# A nanobody against a Uma2 family endonuclease

The target was a Uma2 family endonuclease from Chloroflexota.

Target sequence: MSEGLENRERDLEKKRKDYAEGGIPEYWIIDPQEQKITVLKLEGVAYAVHGEFAPGVSASSALLNGFSVDVEAVFAAAKQ

Starting nanobody, numbered sequentially along its chain: QVQLVESGGGLVQPGGSLRLSCAASGITFHPFMEGWYRQAPGKQRELVARSILGVLTNYADSVKGRFTISRDNDKSTVYLQMNSLKPEDTAVYYCNIIYPDASSGRMSESWGQGTQVTVSS

A model of the two together, with the target as the first chain:
């Protein structure tokens, strides 16, 4: 129960570190448990948070100016 | 540097099914968008199916309900399941991805070389 959640959180942090080490310039974390989309932008060797977006707003890309997705639509589609 | 290779095309009878695969290499597979396009002889390339973040899908009206886009991140592969195929689906099918590109620090677009689908009795 709590050990499974801690392992998931550890896996997510490892993936974030791996992507930053790989130089991936933008990374989107879709978290259905928290109903949140986090958009990370690579600044140097580590990610900075571009934004955290909840249902009711659109999540924007840091790299594609003017691009956004409806957060509520993302979570509605992910349930199916 | 990024290579996309389509497979799964071929000759099939009307009403049949095919599953196209698009295997990606040369990147950490983290596409922002993926899609399938097709081009019949003498026509412009048209969008068939697109997925954003692997969850928000959009289909051409002509294929809606018959085709399904999906992806398997562990296999670095995008799929197009094509059911109830019709002669008008005959075309070369191309996969496409838009992805955050570590080498440029920008979003980049890559295309496969295409796979032929022929629907004929």
């Amino acid at each position: 129960m709590s050990e499974g959640l801690e392992n998931r959180e550890r896996d997510l942090e490892k993936k974030r570190k791996d992507y930053a080490e790989g130089g991936i310039p933008e990374y989107w974390i879709i978290d259905p448990q928290e109903q949140k989309i986090t958009v990370l932008k690579l600044e140097g060797v580590a990610y900075a948070v571009h934004g955290e977006f909840a249902p009711g707003v659109s999540a924007s890309s840091a790299l594609l100016n003017g691009f956004s997705v409806d957060v509520e639509a993302v979570f509605a589609a992910a349930k199916q | 540097q990024v290579q996309l290779v389509e497979s799964g095309g071929g000759l099939v009878q009307p009403g049949g099914s095919l599953r196209l695969s698009c295997a990606a290499s040369g990147i950490t597979f983290h596409p922002f968008m993926e899609g399938w396009y097709r081009q019949a002889p003498g026509k412009q390339r048209e969008l068939v199916a697109r997925s954003i973040l692997g969850v928000l899908t959009n289909y051409a009206d002509s294929v809606k309900g018959r085709f399904t886009i999906s992806r398997d991140n562990d296999k670095s592969t995008v799929y197009l399941q094509m059911n109830s195929l019709k002669p008008e689906d005959t075309a070369v099918y191309y996969c496409n991805i838009i992805y955050p590109d570590a080498s440029s620090g920008r979003m980049s677009e890559s295309w496969g070389q295409g796979t032929q689908v022929t629907v004929s009795s």

All structures and binding effects described here were predicted by computation, and none was measured.

## CDR1 and CDR2 beside the target's hydrophobic residues

The first design made the replacement F29L in CDR1 and was predicted to bind about as well as the starting nanobody. F29 had only grazed target Y19, and leucine made no lasting contact, so there was apparently little to lose. The starting sequence remained the template, the best design so far and the basis for the next.

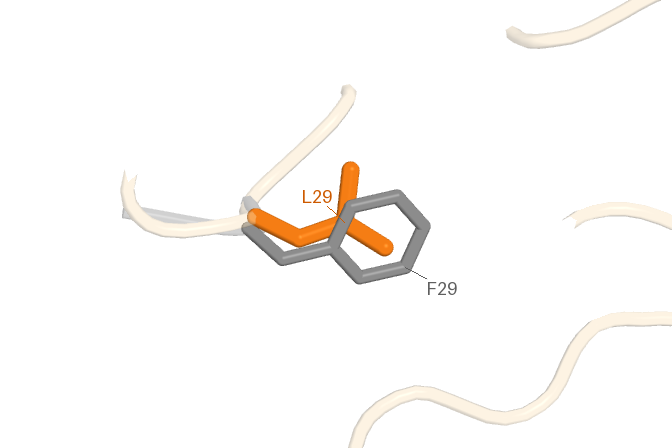
Close-up of F29L, with no target residue near enough to draw; close-ups show old side chains in gray, new ones in orange and target residues in blue. Here and below, any dashes link polar atoms that lie close in one sampled model; the discussion ignores those that don't recur across predictions.

Combining F29Y with L53Y in CDR2 gave a poorer predicted binder. L53 had rested against W28 and I30 on a target strand, whereas the variant could not be placed reliably on the target. A bulky tyrosine may have fitted that nonpolar patch badly, although its effect could not be separated from that of F29Y.

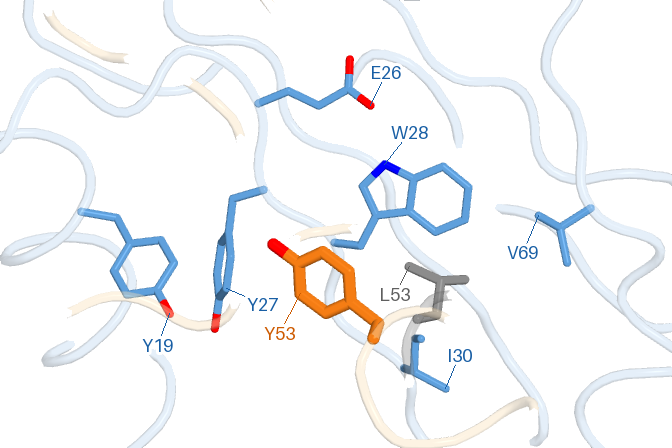
L53Y is shown with target residues including Y27, W28, I30 and V69.

With L56M in CDR2 and P100G in CDR3, predicted affinity was lower. L56 had lain against target V69, A73 and V74, and P100 against target I24 and P25. No dependable binding mode emerged for the variant. Both replacements added flexibility, and glycine also removed the proline ring, so either could have loosened the fit.

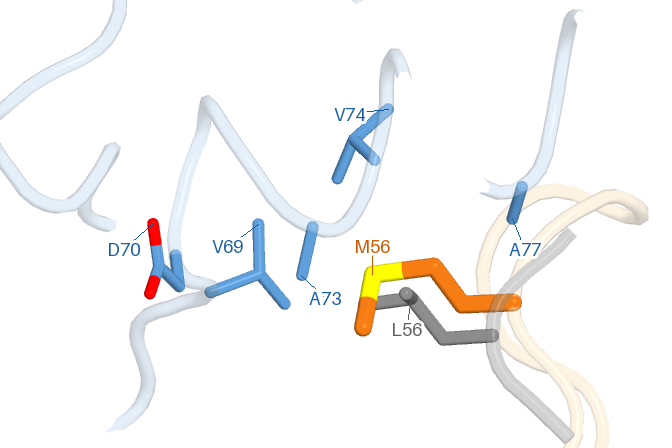
L56M is shown beside target V69, D70, A73, V74 and A77.

The CDR2 pair I52R and V55S was predicted to bind worse. I52 had contacted target F67, while V55 had brushed V74 and A77 on a target helix. The new side chains could not be located with confidence, but putting a charge and a hydroxyl beside nonpolar residues was a plausible cause.

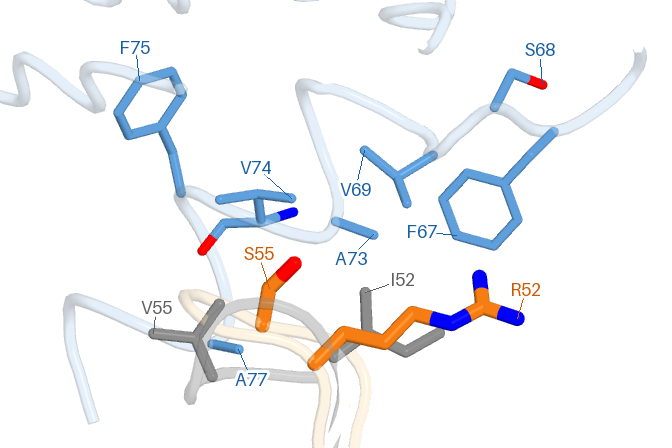
I52R and V55S are overlaid on the template's pose, near target F67, V69, V74 and A77.

## CDR3 and the target loop around P25

A102L and G105A, both in CDR3, made the modelled interaction weaker. A102 had sat against target G23, and G105 had lightly touched target P25 and L63. Larger residues might have crowded this close approach between loops, but the variant's position was too uncertain to show that.

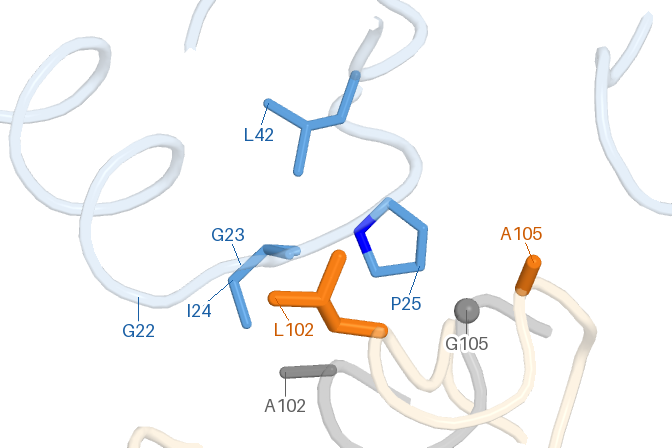
A102L and G105A are overlaid on the template's pose, with target G22, G23, I24, P25 and L42.

P100T alone produced a much poorer predicted binder. Proline had fitted against I24 and P25 in the target loop, and with threonine no convincing complex was found. Proline both offers a nonpolar ring and restricts the backbone, so it may have held CDR3 in shape while making its contact. That reading also fitted the earlier design containing P100G.

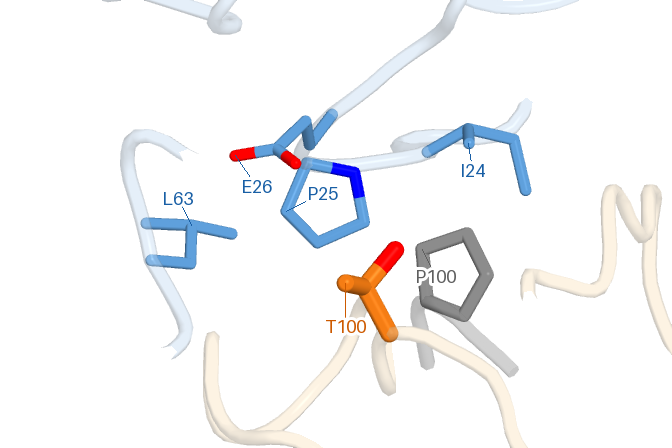
P100T is shown with target I24, P25, E26 and L63.

## CDR1 and the target's aromatic residues

The CDR1 replacement H30L lowered predicted affinity. Histidine had leaned on target Y19 and Y27, while the leucine variant had no well-defined placement. Tyrosines offer a hydroxyl as well as a ring, and leucine's inability to form side-chain hydrogen bonds may have mattered here.

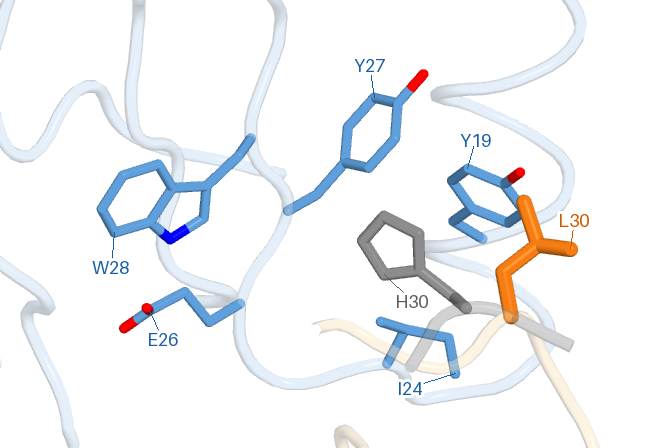
H30L is shown among target Y19, I24, E26, Y27 and W28.

The CDR1 replacement F32M raised predicted affinity, and this design became the template. Phenylalanine had contacted target W28, L64 and F67; methionine kept W28 and F67 but gave up L64. The contacts alone therefore did not explain the gain. A flexible, unbranched side chain may have settled against the aromatic rings more comfortably than a rigid phenyl group.

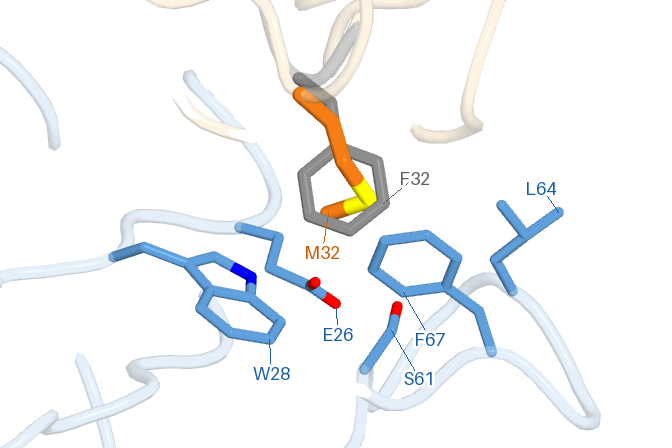
F32M is shown with target E26, W28, S61, L64 and F67.

## The target's helices and neighboring strands

With V55Y in CDR2 and G105R in CDR3, the modelled interaction got stronger. V55 had only skimmed V74, A77 and A78 on the target helix, whereas tyrosine lay against V74 and A78 and reached target I30. Arginine exchanged glycine's faint contacts with target P25 and L63 for a firmer one with target L42. Both longer side chains reached new surface, so either might have supplied the gain. Both joined F32M in the template.

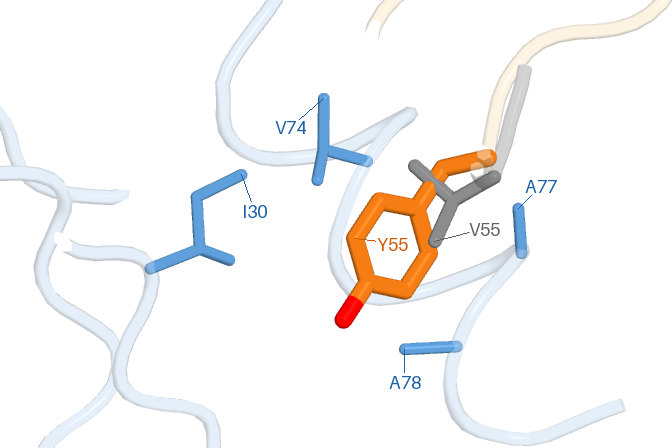
V55Y is shown beside target I30, V74, A77 and A78.

The design with H30D in CDR1 and L53I in CDR2 was a better predicted binder, and both replacements were carried forward. Isoleucine retained leucine's contacts with target W28, I30 and V69 and added F67 and V74, suggesting that branching nearer the backbone suited this hydrophobic patch.

In the preceding template, H30 had touched target Y19, Y27 and W28 and formed a hydrogen bond to the W28 backbone. Aspartate engaged only Y19, but made a hydrogen bond to it, a natural pairing for a carboxylate and a tyrosine hydroxyl. Elsewhere, binder P100 lost a contact with target E26. Neither replacement was tested alone, so the gain belonged to the pair.

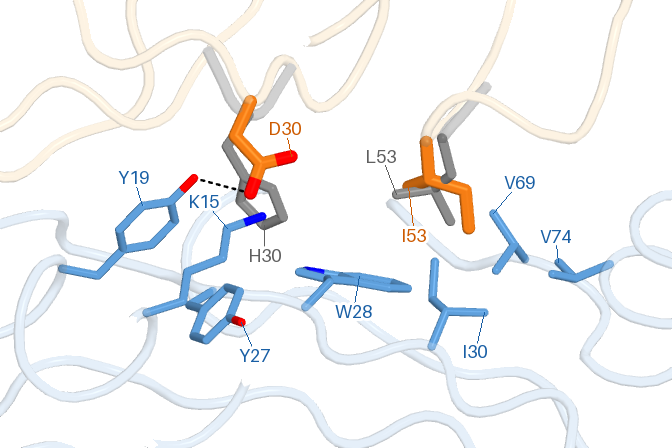
L53I and H30D are shown with target residues including Y19, W28, I30, V69 and V74.

F29L together with N58E in CDR2 left predicted affinity essentially unchanged, and the template was kept. Neither position held a stable contact with the target before or after. Binder I98 gained a contact with target L64 while binder T28 lost one with target Y19, shifts that may have offset each other.

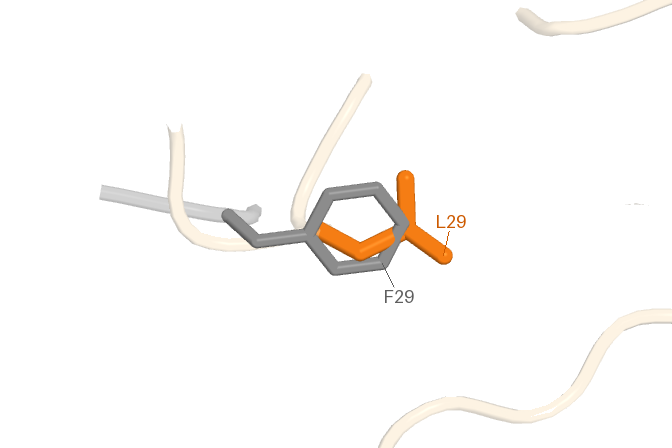
F29L is shown with no target residue close enough to be drawn.

D30F was predicted to bind worse than the template. Phenylalanine lay against target Y19 and Y27, and binder P100 regained target E26, but the hydrogen bond to Y19 disappeared. Taken with H30L, this suggested that binder position 30 benefited more from a polar partner for the target than from added nonpolar surface.

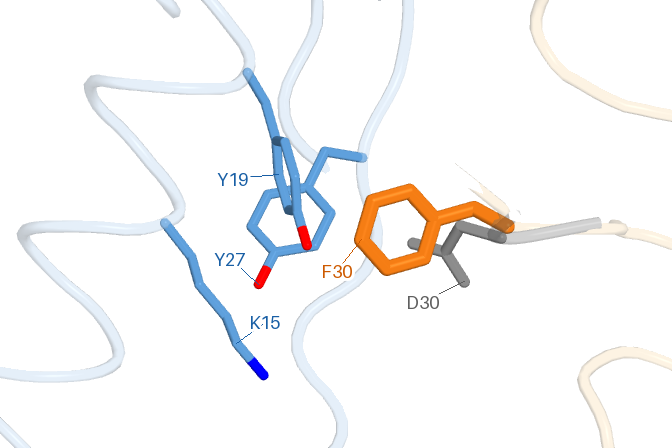
D30F is shown with target K15, Y19 and Y27.

Y55V with R105D gave a poorer predicted binder. Valine contacted V74, A77 and A78 on the target helix but no longer reached target I30. In the current template, R105 both touched target L42 and formed a hydrogen bond to the backbone of target G44. Aspartate lost these interactions and merely grazed target G23, P25 and L63. Shorter reach at either position, or the reversed charge, could have been responsible.

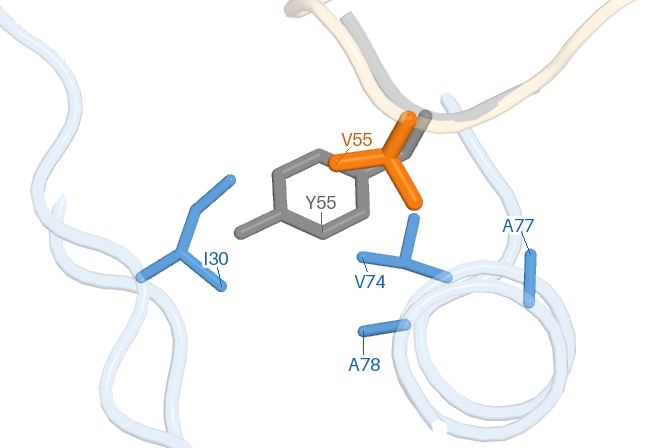
Y55V is shown beside target I30, V74, A77 and A78.

F29L, tried alone on this template, was predicted to bind about equally well and was not adopted. This time leucine settled against target Y19, I24 and Y27, but binder T28 lost its contact with Y19 and binder D30 lost its hydrogen bond. The new contacts seemed to come at their neighbors' expense.

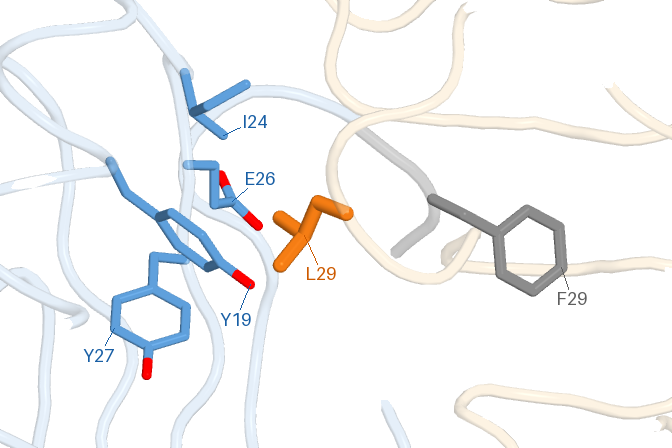
F29L is shown with target Y19, I24, E26 and Y27.

## The patch around target W28 and the CDR3 edge

I53P in CDR2 with R105K in CDR3 made the modelled interaction much weaker. I53 had contacted target W28, I30, F67, V69 and V74, and R105 had reached target L42 and G44; the variant yielded no trustworthy arrangement. Proline may have distorted CDR2 at the hydrophobic patch. Lysine kept the positive charge but lacked arginine's broad hydrogen-bonding group, so it could also have contributed.

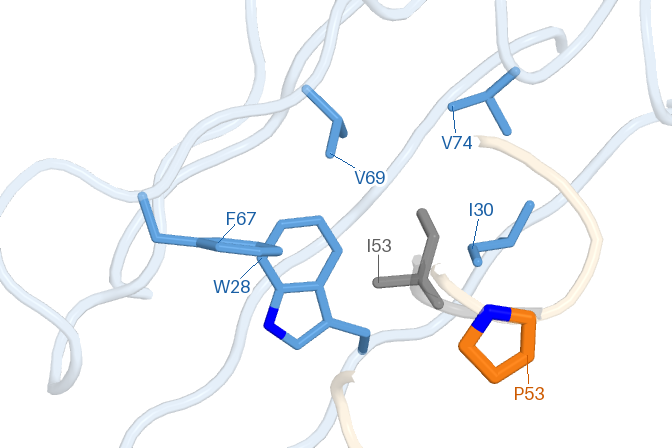
I53P is overlaid on the template's pose, with target W28, I30, F67, V69 and V74.

D30H and M32F restored two starting residues in CDR1, and predicted affinity was far lower. Histidine still touched target Y19 but made no hydrogen bond to it, while phenylalanine met target W28 and F67 just as methionine had. The direction agreed with the single replacements D30F and F32M, although these modest contact changes did not explain the size of the loss.

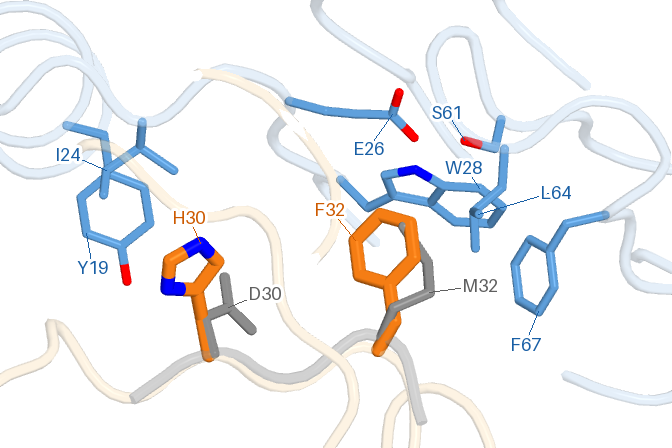
M32F and D30H are shown with target residues including Y19, W28, L64 and F67.

S103R in CDR3 made no appreciable difference to predicted binding, so the template stayed as it was. Neither serine nor arginine engaged the target consistently, which probably explained why so large a change in size and charge was tolerated.

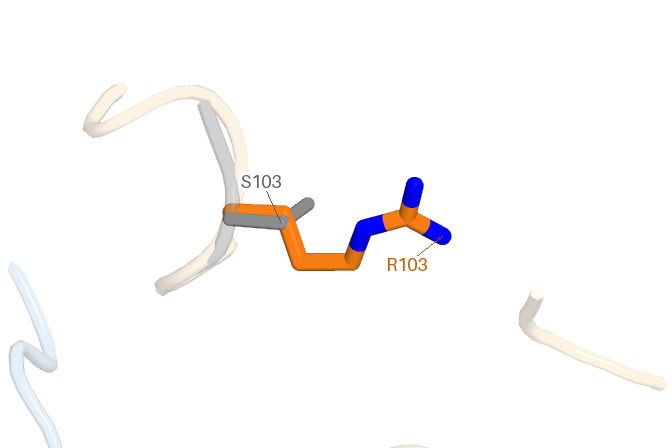
S103R is shown with no target residue within drawing distance.

The design carrying Y55L and R105F was predicted to bind far worse. Leucine kept target A78 but lost I30 and V74. Phenylalanine gave up target L42 and the hydrogen bond to G44, making only glancing contact with target P25 and L63. Hydrophobicity alone appeared insufficient at this pair of positions, though their separate shares of the loss were unknown.

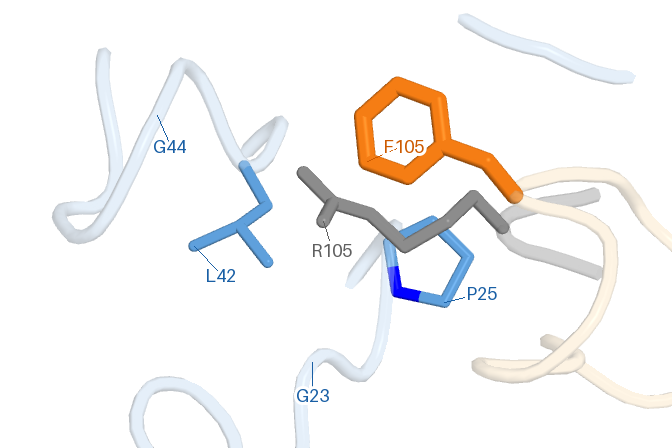
R105F is shown with target G23, P25, L42 and G44.

## The interface as a whole

The best design carried H30D, F32M, L53I, V55Y and G105R. It was a far better predicted binder than the starting nanobody, and its interface was modelled with moderate confidence.

Final sequence: QVQLVESGGGLVQPGGSLRLSCAASGITFDPMMEGWYRQAPGKQRELVARSIIGYLTNYADSVKGRFTISRDNDKSTVYLQMNSLKPEDTAVYYCNIIYPDASSRRMSESWGQGTQVTVSS

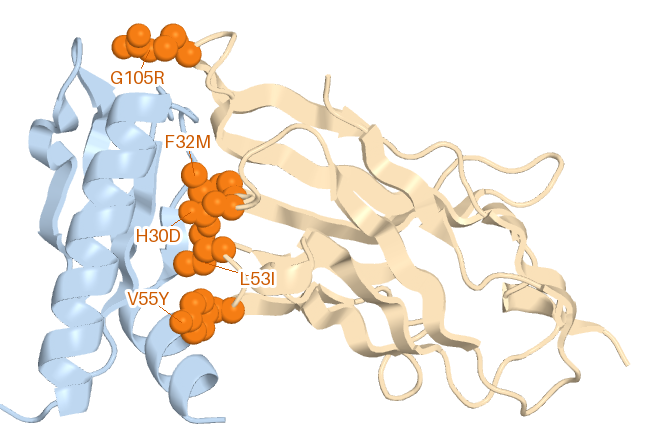
The whole final complex is shown with the target in pale blue, the binder in pale orange and side chains that differ from the start as orange spheres.

The predictions favored a binder that covered the target's hydrophobic patch of W28, I30, F67, V69 and V74 with well-fitting side chains: flexible methionine at binder position 32, branched isoleucine at 53 and a tyrosine at 55 long enough to span strand and helix. Binder M33, I52 and L56 completed this nonpolar surface.

Around it, they favored hydrogen-bonding residues, with aspartate at 30 joining binder T28 at target Y19, and arginine at 105 reaching target L42 and the G44 backbone. In the rest of CDR3, proline at 100 and a small alanine at 102 lay against the target loop from G23 to P25, while M107 met target E26, L63 and L64. Single replacements supported the choices at 30, 32 and 100. The other preferences rested on paired replacements or on contacts alone.

The predictions argued against replacing binder P100, putting leucine or phenylalanine at 30, or returning to phenylalanine at 32. Less directly, they disfavored proline or tyrosine at 53, charged or small polar residues at 52 and 55, and shorter side chains at 55 and 105. Binder positions 29, 58 and 103 tolerated leucine, glutamate and arginine, respectively, but offered no predicted gain.